Mutational analysis of a minibinder against a SnoaL-like protein

The target was the SnoaL-like protein of Silicimonas algicola.

Target sequence: MYETISSFLDDLSADMSYGDYAGVSERFFFPTIIFVVGRIIAVDTQEQLASIALAYGEELARAGMHGRRLKLNAVSLDREGRHVAHVTASYFDAAGDSLDESRFRYFLREVEGPLKIEMIEMIDLPSLLKDFGAPLLAIAR

Starting binder sequence: MSEKVKKKLEEIIEAALRGADGIDEAFEKMAKATDEVRKAMLKILSRVSKKLTGGKVPLIFDDETIKKLEKALYEIMEAVVNE

Predicted starting complex, target first:
């Protein structure tokens, strides 16, 4: 299971890096919830998630990110049979120098098919993303 | 749906309504909740989002937004609990 989840995260990260936001959104159950420091993002559809992924990717690119690597630190099984993946994302510039890190918890479930994400916690926001979600908040108002 | 489930949903909503600090507590309650409580909470947030945005954009609940939604959160919670 650890290797399966690690491969899932690699594929997710590749879709983000290639700007395949439709591919990103296919890896989620709907509805889904993303917890971000001080905010809750409720996502009902693949189109909504693709817009969030685009906003996230654009903020990273604007901050000089050219590479993002996910490290799977641990997998736990909760009482309800979900896999909880504890992940560190590392962000690199074009020279390969570290820009920042952030920590995530991905809540994963297999329901009649491949693994999909049910819920995410972004435990911290890297300094690169200090304004993350601001354009989406303006639209939602 | 049981009274225990409703109480857990109320606890999550009350935590989230305390603003940025309460949202971290709401997450921890969600992460530790039973599958039934989590699914109900997801349904509540989805319905609130659809009511406010028509389902076209994601709704971000921050300090100001979530306080404005207190009545809707509890009303939709009651509806979900009674299904």
């Amino acid at each position: 299971m650890y290797e399966t989840i690690s491969s899932f995260l690699d594929d997710l990260s590749a879709d983000m890096s290639y700007g395949d936001y439709a591919g990103v959104s296919e890896r989620f159950f709907f509805p889904t919830i993303i917890f971000v420091v001080g905010r809750i993002i409720a996502v009902d559809t693949q189109e909504q998630l693709a817009s969030i992924a685009l906003a996230y990717g654009e903020e990273l690119a604007r901050a000089g990110m050219h590479g993002r690597r996910l490290k799977l630190n641990a997998v736990s099984l909760d009482r309800e049979g979900r896999h909880v993946a504890h992940v560190t994302a590392s962000y690199f510039d074009a020279a390969g120098d570290s820009l920042d890190e952030s920590r995530f918890r991905y809540f994963l479930r297999e329901v009649e098919g491949p693994l999909k994400i049910e819920m995410i916690e972004m435990i911290d926001l890297p300094s690169l993303l200090k304004d993350f979600g601001a354009p989406l908040l303006a639209i939602a108002r | 749906m049981s009274e225990k489930v409703k109480k857990k949903l109320e606890e999550i909503i009350e935590a989230a309504l305390r603003g940025a600090d309460g949202i971290d507590e709401a997450f921890e309650k969600m992460a530790k909740a039973t599958d039934e409580v989590r699914k109900a909470m997801l349904k509540i947030l989805s319905r609130v989002s659809k009511k406010l945005t028509g389902g076209k954009v994601p709704l971000i609940f921050d300090d100001e937004t979530i306080k404005k939604l207190e009545k809707a959160l509890y009303e939709i919670m009651e509806a979900v609990v009674n299904e």

All structures and outcomes described here were computed, and none was verified by experiment.

The first trial introduced p.Phe27His and p.Asp62Tyr into the starting binder, the initial template, and predicted binding was greatly reduced. Binder Phe27 had rested against target Phe35, Arg105, Phe107 and Glu121, and binder Asp62 against target Leu137. The variant could not be placed reliably. Polar histidine may have suited the aromatic patch poorly, although its effect was not isolated.

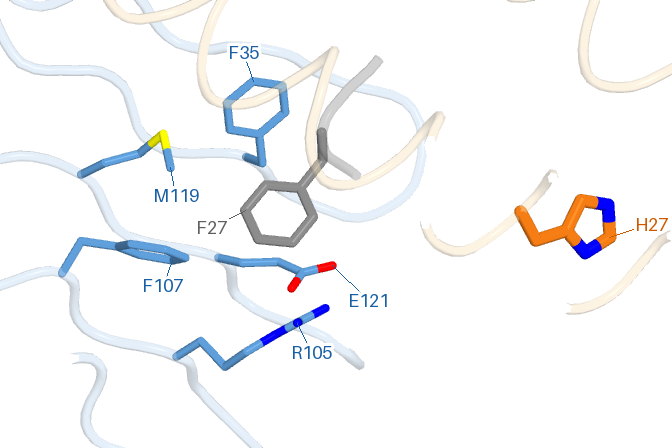
The p.Phe27His mutation overlaid on the template pose near target Phe35, Arg105 and Phe107, with the old side chain gray, the new one orange and target residues blue. Throughout, dashed lines are the polar contacts of just the one model drawn; the description keeps to bonds found in a majority of the models.

Predicted binding also fell sharply in the second trial, with p.Phe27Leu and p.Lys50Ser. No dependable pose emerged. Because binder Lys50 had only grazed target Asp44, the lost ring at position 27 seemed the likelier cause, suggesting that hydrophobicity alone was insufficient there.

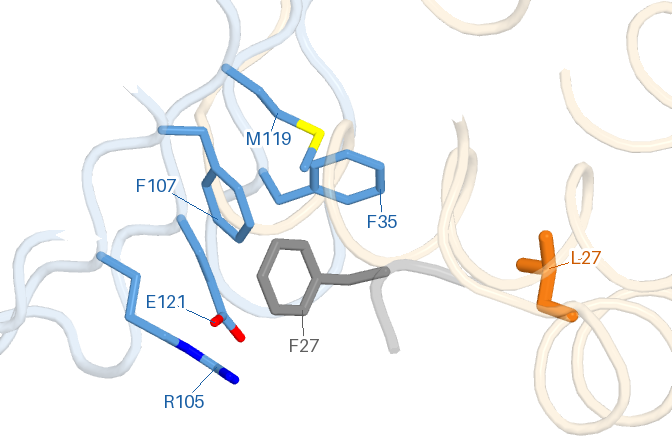
The p.Phe27Leu mutation overlaid on the template pose near target Phe35, Arg105 and Phe107.

The third trial paired p.Met30Leu with p.Lys50Pro and strongly reduced predicted binding. Binder Met30 had contacted target Phe35 and Met119, whereas the variant's placement was uncertain. Proline, which lacks a backbone amide hydrogen, may have disrupted the binder's third helix.

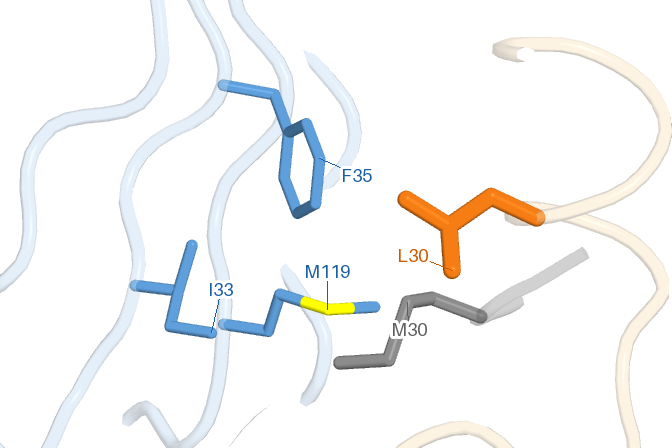
The p.Met30Leu mutation overlaid on the template pose near target Ile33, Phe35 and Met119.

With p.Ala16Phe and p.Phe61Tyr, the fourth trial greatly improved predicted binding. In the binder's first helix, Phe16 packed against target Ile40, which alanine had scarcely reached. In the binder's loop, Tyr61 kept the backbone hydrogen bond and packing with that same isoleucine. Fuller burial of Ile40 was a plausible explanation, but neither mutation could be credited alone. Both were carried into the new template.

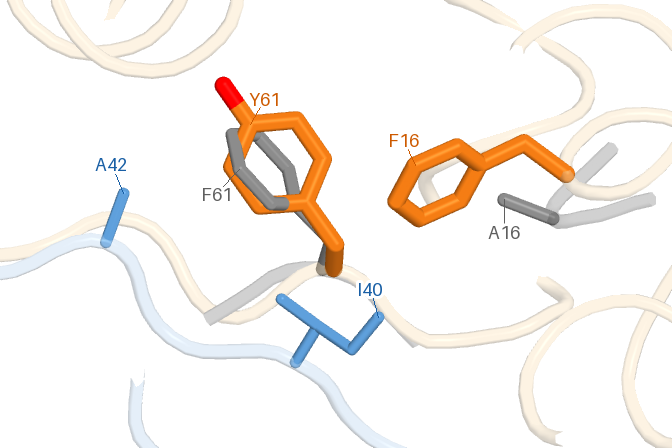
The p.Phe61Tyr and p.Ala16Phe mutations beside target Ile40 and Ala42.

The fifth trial combined p.Ala20Glu, p.Met30Tyr and p.Tyr61Phe, and predicted binding dropped steeply. Binder residue 20 still had no steady partner, residue 30 shifted from target Ile33 to Met119, and residue 61 kept its contacts. The salt bridge from binder Glu28 to target Arg105 disappeared, perhaps because the bulkier residue 30 displaced their shared helix.

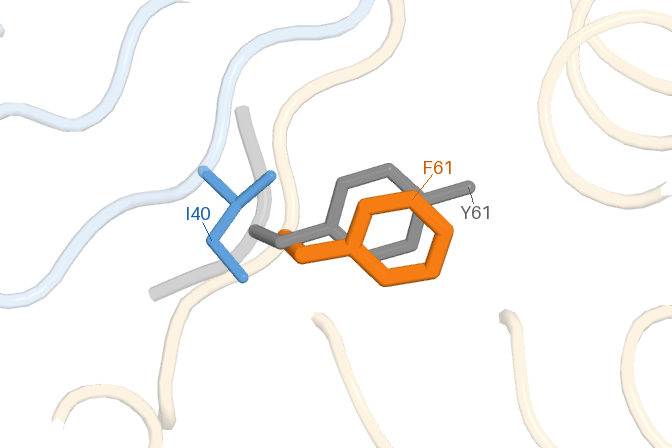
The p.Tyr61Phe mutation beside target Ile40.

In the sixth trial, p.Ile23Asn, p.Asp24Val and p.Tyr61Glu greatly reduced predicted binding. The binder adopted a different pose: residue 23 left target Gly38, Arg39 and Ile40 for Phe35, residue 24 moved from target Phe35 to Arg105, and Glu61 found no lasting contact. Making two neighbors of target Ile40 strongly polar probably undermined the original arrangement.

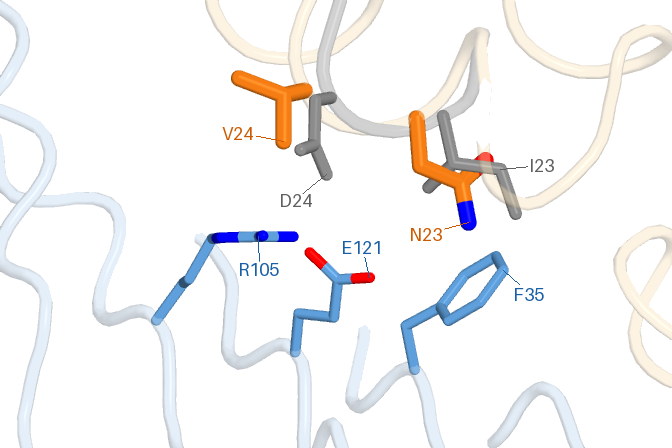
The p.Ile23Asn and p.Asp24Val mutations near target Phe35, Arg105 and Glu121, with the template overlaid on the new pose.

The seventh trial, p.Ile23Gly with p.Leu59Tyr, left predicted binding much reduced. No reliable complex was obtained. Glycine removed the side chain that had covered target Gly38 to Ile40 and may have loosened the binder's second helix. Binder Leu59 had only brushed the target, and the effect of replacing it was unclear.

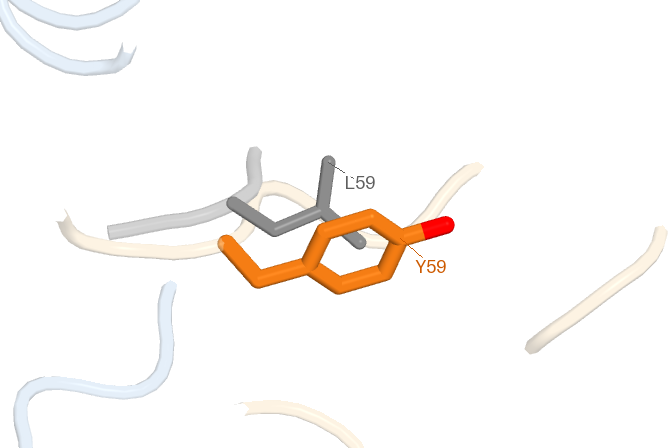
The p.Leu59Tyr mutation, with no target residue near enough to be drawn.

The eighth trial made p.Phe16Tyr, p.Met30Arg and p.Asp35Tyr, and predicted binding was severely reduced. The variant had no trustworthy pose. In the template, Phe16 and Met30 had met target Ile40 and Ile33, respectively, while binder Asp35 formed a salt bridge with target Arg109. Either adding polarity beside the isoleucines or removing that charge pair could have been responsible.

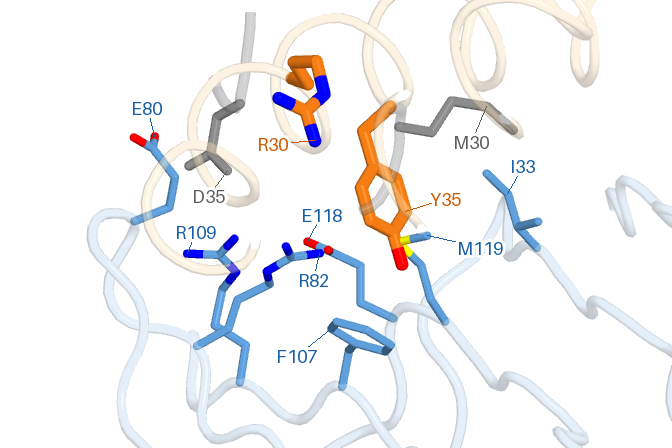
The p.Asp35Tyr and p.Met30Arg mutations overlaid on the template pose near target Ile33, Glu80 and Arg109.

Predicted binding was reduced by p.Met30Phe and p.Tyr61Phe in the ninth trial. Binder Phe30 reached target Phe35 and Met119 as well as Ile33, and binder Phe61 stayed on target Ile40. As in the fifth trial, however, binder Glu28 lost its salt bridge and binder Arg38 left target Met119. These losses may have outweighed the added packing.

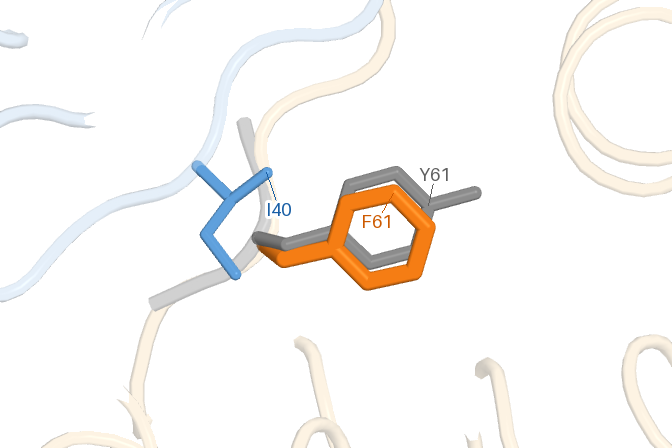
The p.Tyr61Phe mutation next to target Ile40.

The tenth trial, comprising p.Ile23Thr, p.Met30Tyr and p.Arg38Gln, also reduced predicted binding. Binder Thr23 retained only target Gly38, while binder Tyr30 lay against target Met119 and hydrogen-bonded to Glu118. Binder residue 38 traded its salt bridge with target Glu118 for a hydrogen bond to Arg82 and packing against Phe107. The new contacts apparently did not compensate for the old.

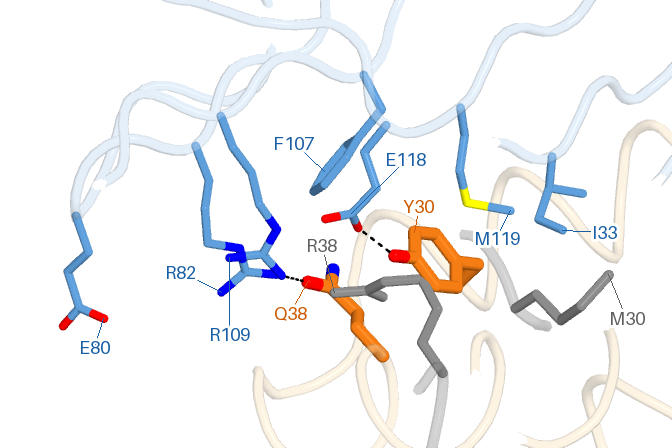
The p.Arg38Gln and p.Met30Tyr mutations among target Arg82, Phe107, Glu118 and Met119.

In the eleventh trial, p.Lys32Ala, p.Leu42Ala and p.Ala79Glu improved predicted binding. Binder Ala32 lightly touched target Arg82, binder Ala42 still met target Ile33, and binder Glu79 made no steady contact. Elsewhere, binder Ile23 gained target Phe35. Removing a lysine near a target arginine may have helped, but the contacts gave no clear explanation. All three mutations joined the template.

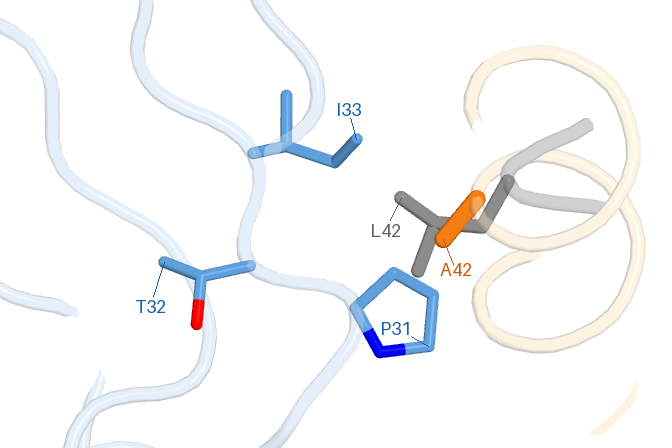
The p.Leu42Ala mutation beside target Pro31, Thr32 and Ile33.

The twelfth trial introduced p.Ile23Met, p.Ala31Phe and p.Lys56Leu, with a large reduction in predicted binding. Binder Met23 kept target Arg39 and Ile40 but lost Phe35 and Gly38. Binder Phe31 gained no partners over alanine, and Leu56 only skimmed target Gln48. Methionine may have fitted less snugly than branched isoleucine, or the new ring may have crowded the interface.

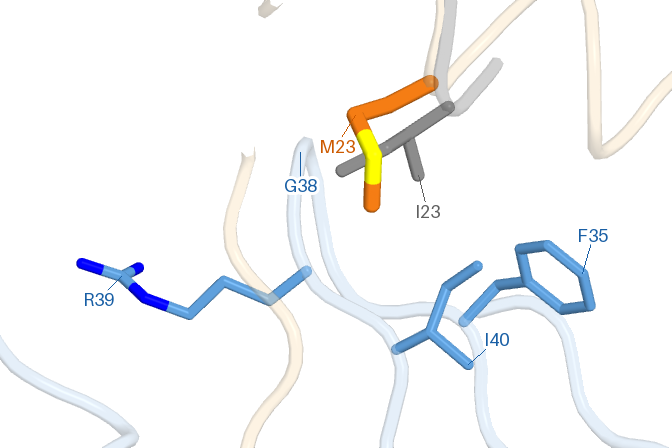
The p.Ile23Met mutation beside target Phe35, Gly38, Arg39 and Ile40.

After p.Ile23Glu and p.Thr65Asn in the thirteenth trial, predicted binding was far lower. Binder Glu23 hydrogen-bonded to the backbone of target Val37 and Gly38, but left Arg39 and Ile40 and approached Glu121. Since binder residue 65 had no steady contact in either form, lost hydrophobic packing and repulsion between the glutamates seemed the likelier causes.

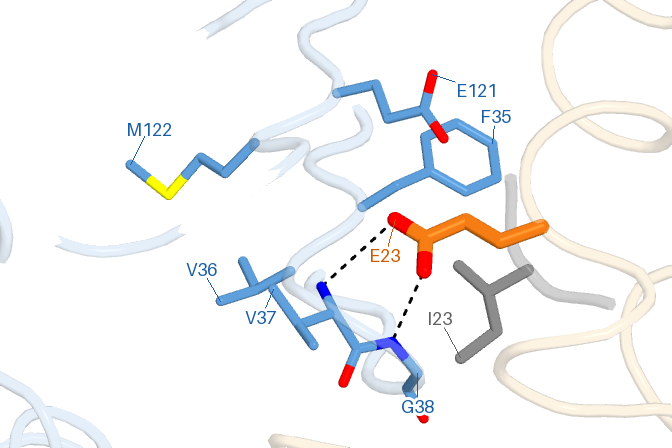
The p.Ile23Glu mutation near target Phe35, Val37, Gly38 and Glu121, with the template overlaid on the new pose.

The fourteenth trial brought together p.Arg38Lys, p.Lys43Leu and p.Tyr61Met and greatly reduced predicted binding. Although still positive, binder Lys38 lost the salt bridge to target Glu118 and the packing against Arg82 and Met119, touching Phe107 instead. Binder residue 43 lost a marginal contact with target Pro31, while binder Met61 stayed on target Ile40. The contacts pointed toward the missing arginine without excluding the missing ring.

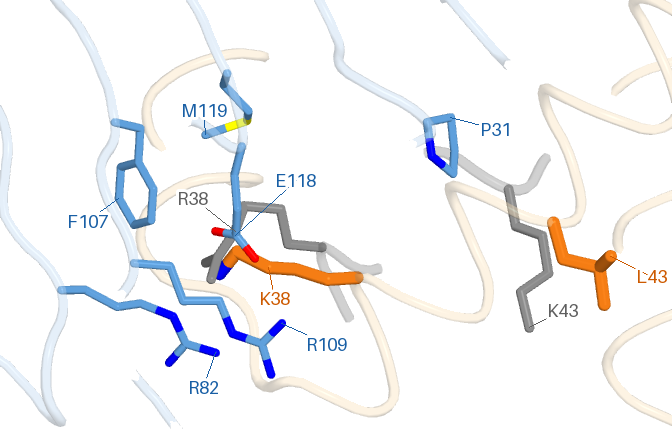
The p.Arg38Lys and p.Lys43Leu mutations near target Pro31, Arg82, Glu118 and Met119.

Predicted binding declined steeply with p.Glu28Ala and p.Tyr61Trp in the fifteenth trial. Binder Ala28 could not maintain the salt bridge to target Arg105, whereas binder Trp61 preserved the backbone hydrogen bond and packing with target Ile40. The lost charge pair offered one explanation and the bulk of tryptophan another.

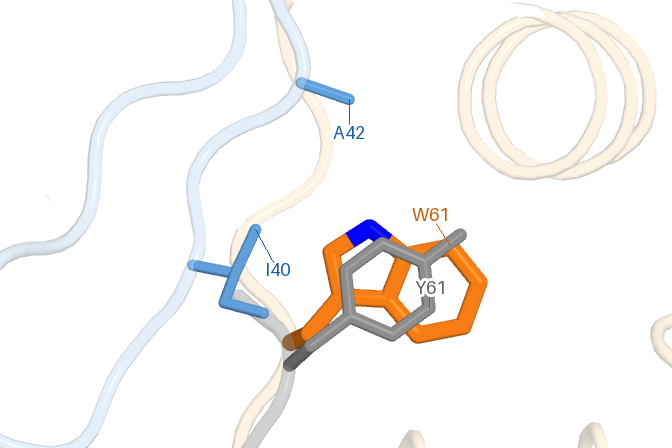
The p.Tyr61Trp mutation beside target Ile40 and Ala42.

The sixteenth trial paired p.Ile23Glu with p.Ile66Ala, and predicted binding was again greatly reduced. Binder Glu23 exchanged packing against target Arg39 and Ile40 for hydrogen bonds to the target backbone, this time without approaching Glu121. Lost packing therefore fitted both glutamate variants better than repulsion did. Binder residue 66 had no steady target contact, although shortening it might have affected the fold.

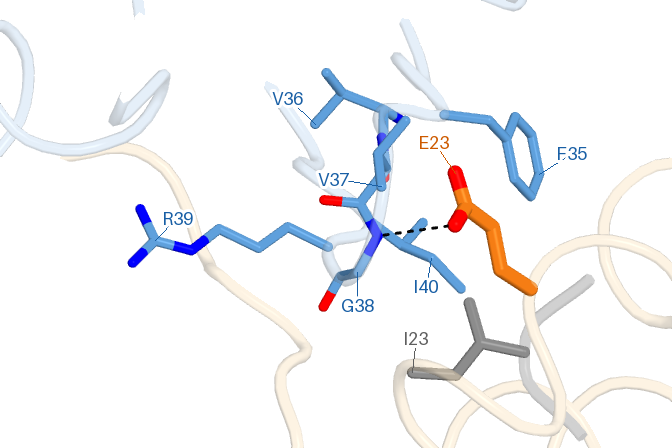
The p.Ile23Glu mutation beside the target segment from Phe35 to Ile40.

In the seventeenth trial, p.Thr34Ile and p.Asp35Glu sharply reduced predicted binding. Binder Glu35 kept the salt bridge with target Arg109 but lost the packing against it and the backbone hydrogen bond to target Glu80. Binder residue 34 also left Glu80. The start of the third helix thus appeared to depend on shape as well as charge.

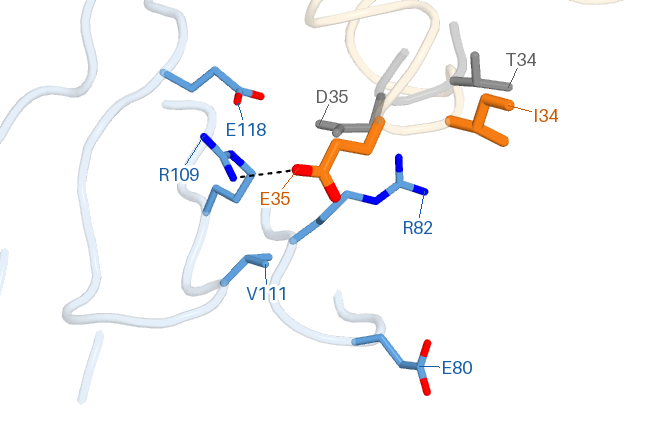
The p.Asp35Glu and p.Thr34Ile mutations near target Glu80, Arg82 and Arg109.

The eighteenth trial, p.Arg38Lys with p.Lys56Asn, produced a large reduction in predicted binding. Binder Lys38 retained the salt bridge to target Glu118 this time, yet again lost the packing against Arg82 and Met119. Binder residue 56 gave up faint contacts with target Gln48 and the target's C-terminal end. Both Lys38 variants suggested that arginine's reach and flat guanidinium group mattered, although neither isolated the mutation.

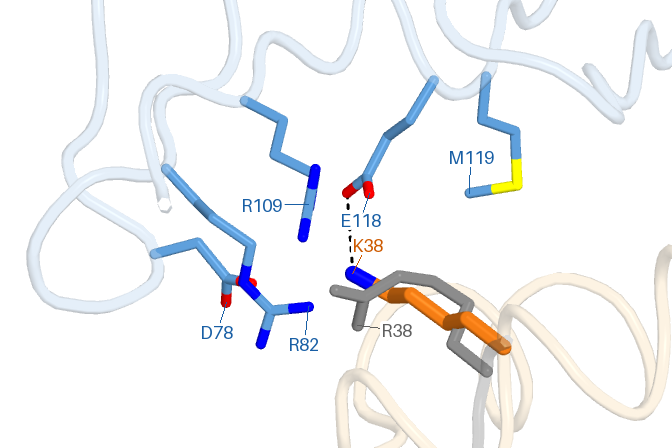
The p.Arg38Lys mutation among target Arg82, Arg109, Glu118 and Met119.

The best design was that of the eleventh trial, carrying p.Ala16Phe, p.Lys32Ala, p.Leu42Ala, p.Phe61Tyr and p.Ala79Glu. Its predicted binding was greatly improved over the start, and its interface was modelled with confidence.

Final binder sequence: MSEKVKKKLEEIIEAFLRGADGIDEAFEKMAAATDEVRKAMAKILSRVSKKLTGGKVPLIYDDETIKKLEKALYEIMEEVVNE

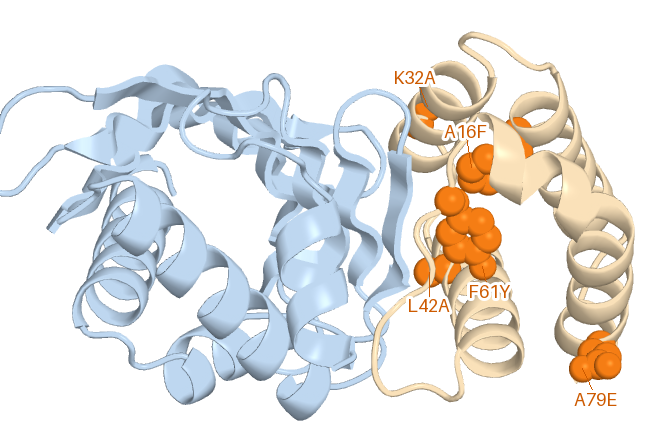
The whole final complex, with the target pale blue, the binder pale orange and side chains that differ from the start as orange spheres.

Overall, the predictions favored hydrophobic cover over the target's strands, although every trial changed several residues and individual preferences remained inferences. Target Ile40 was best served by binder Phe16, a branched Ile23 and Tyr61, which also paired with its backbone. An aromatic binder Phe27 lay against target Phe35, Phe107 and Met119, with a small Ala31 nearby, while binder Met30 and Ala42 covered target Ile33. The binder's nonpolar loop residues Val57, Pro58 and Ile60 extended the interface to the target's helices but were never varied.

Among polar contacts, the predictions favored binder Glu28 opposite target Arg105, binder Thr34 and a short acidic Asp35 by target Glu80 and Arg109, and binder Arg38 against target Glu118 and Met119. They disfavored designs with glycine, methionine or polar residues at binder position 23, histidine or leucine at 27, a ring or arginine at 30, or any tested replacement of Tyr61. Even designs that conserved charge, with glutamate at 35 or lysine at 38, lost packing and were predicted to bind much less well.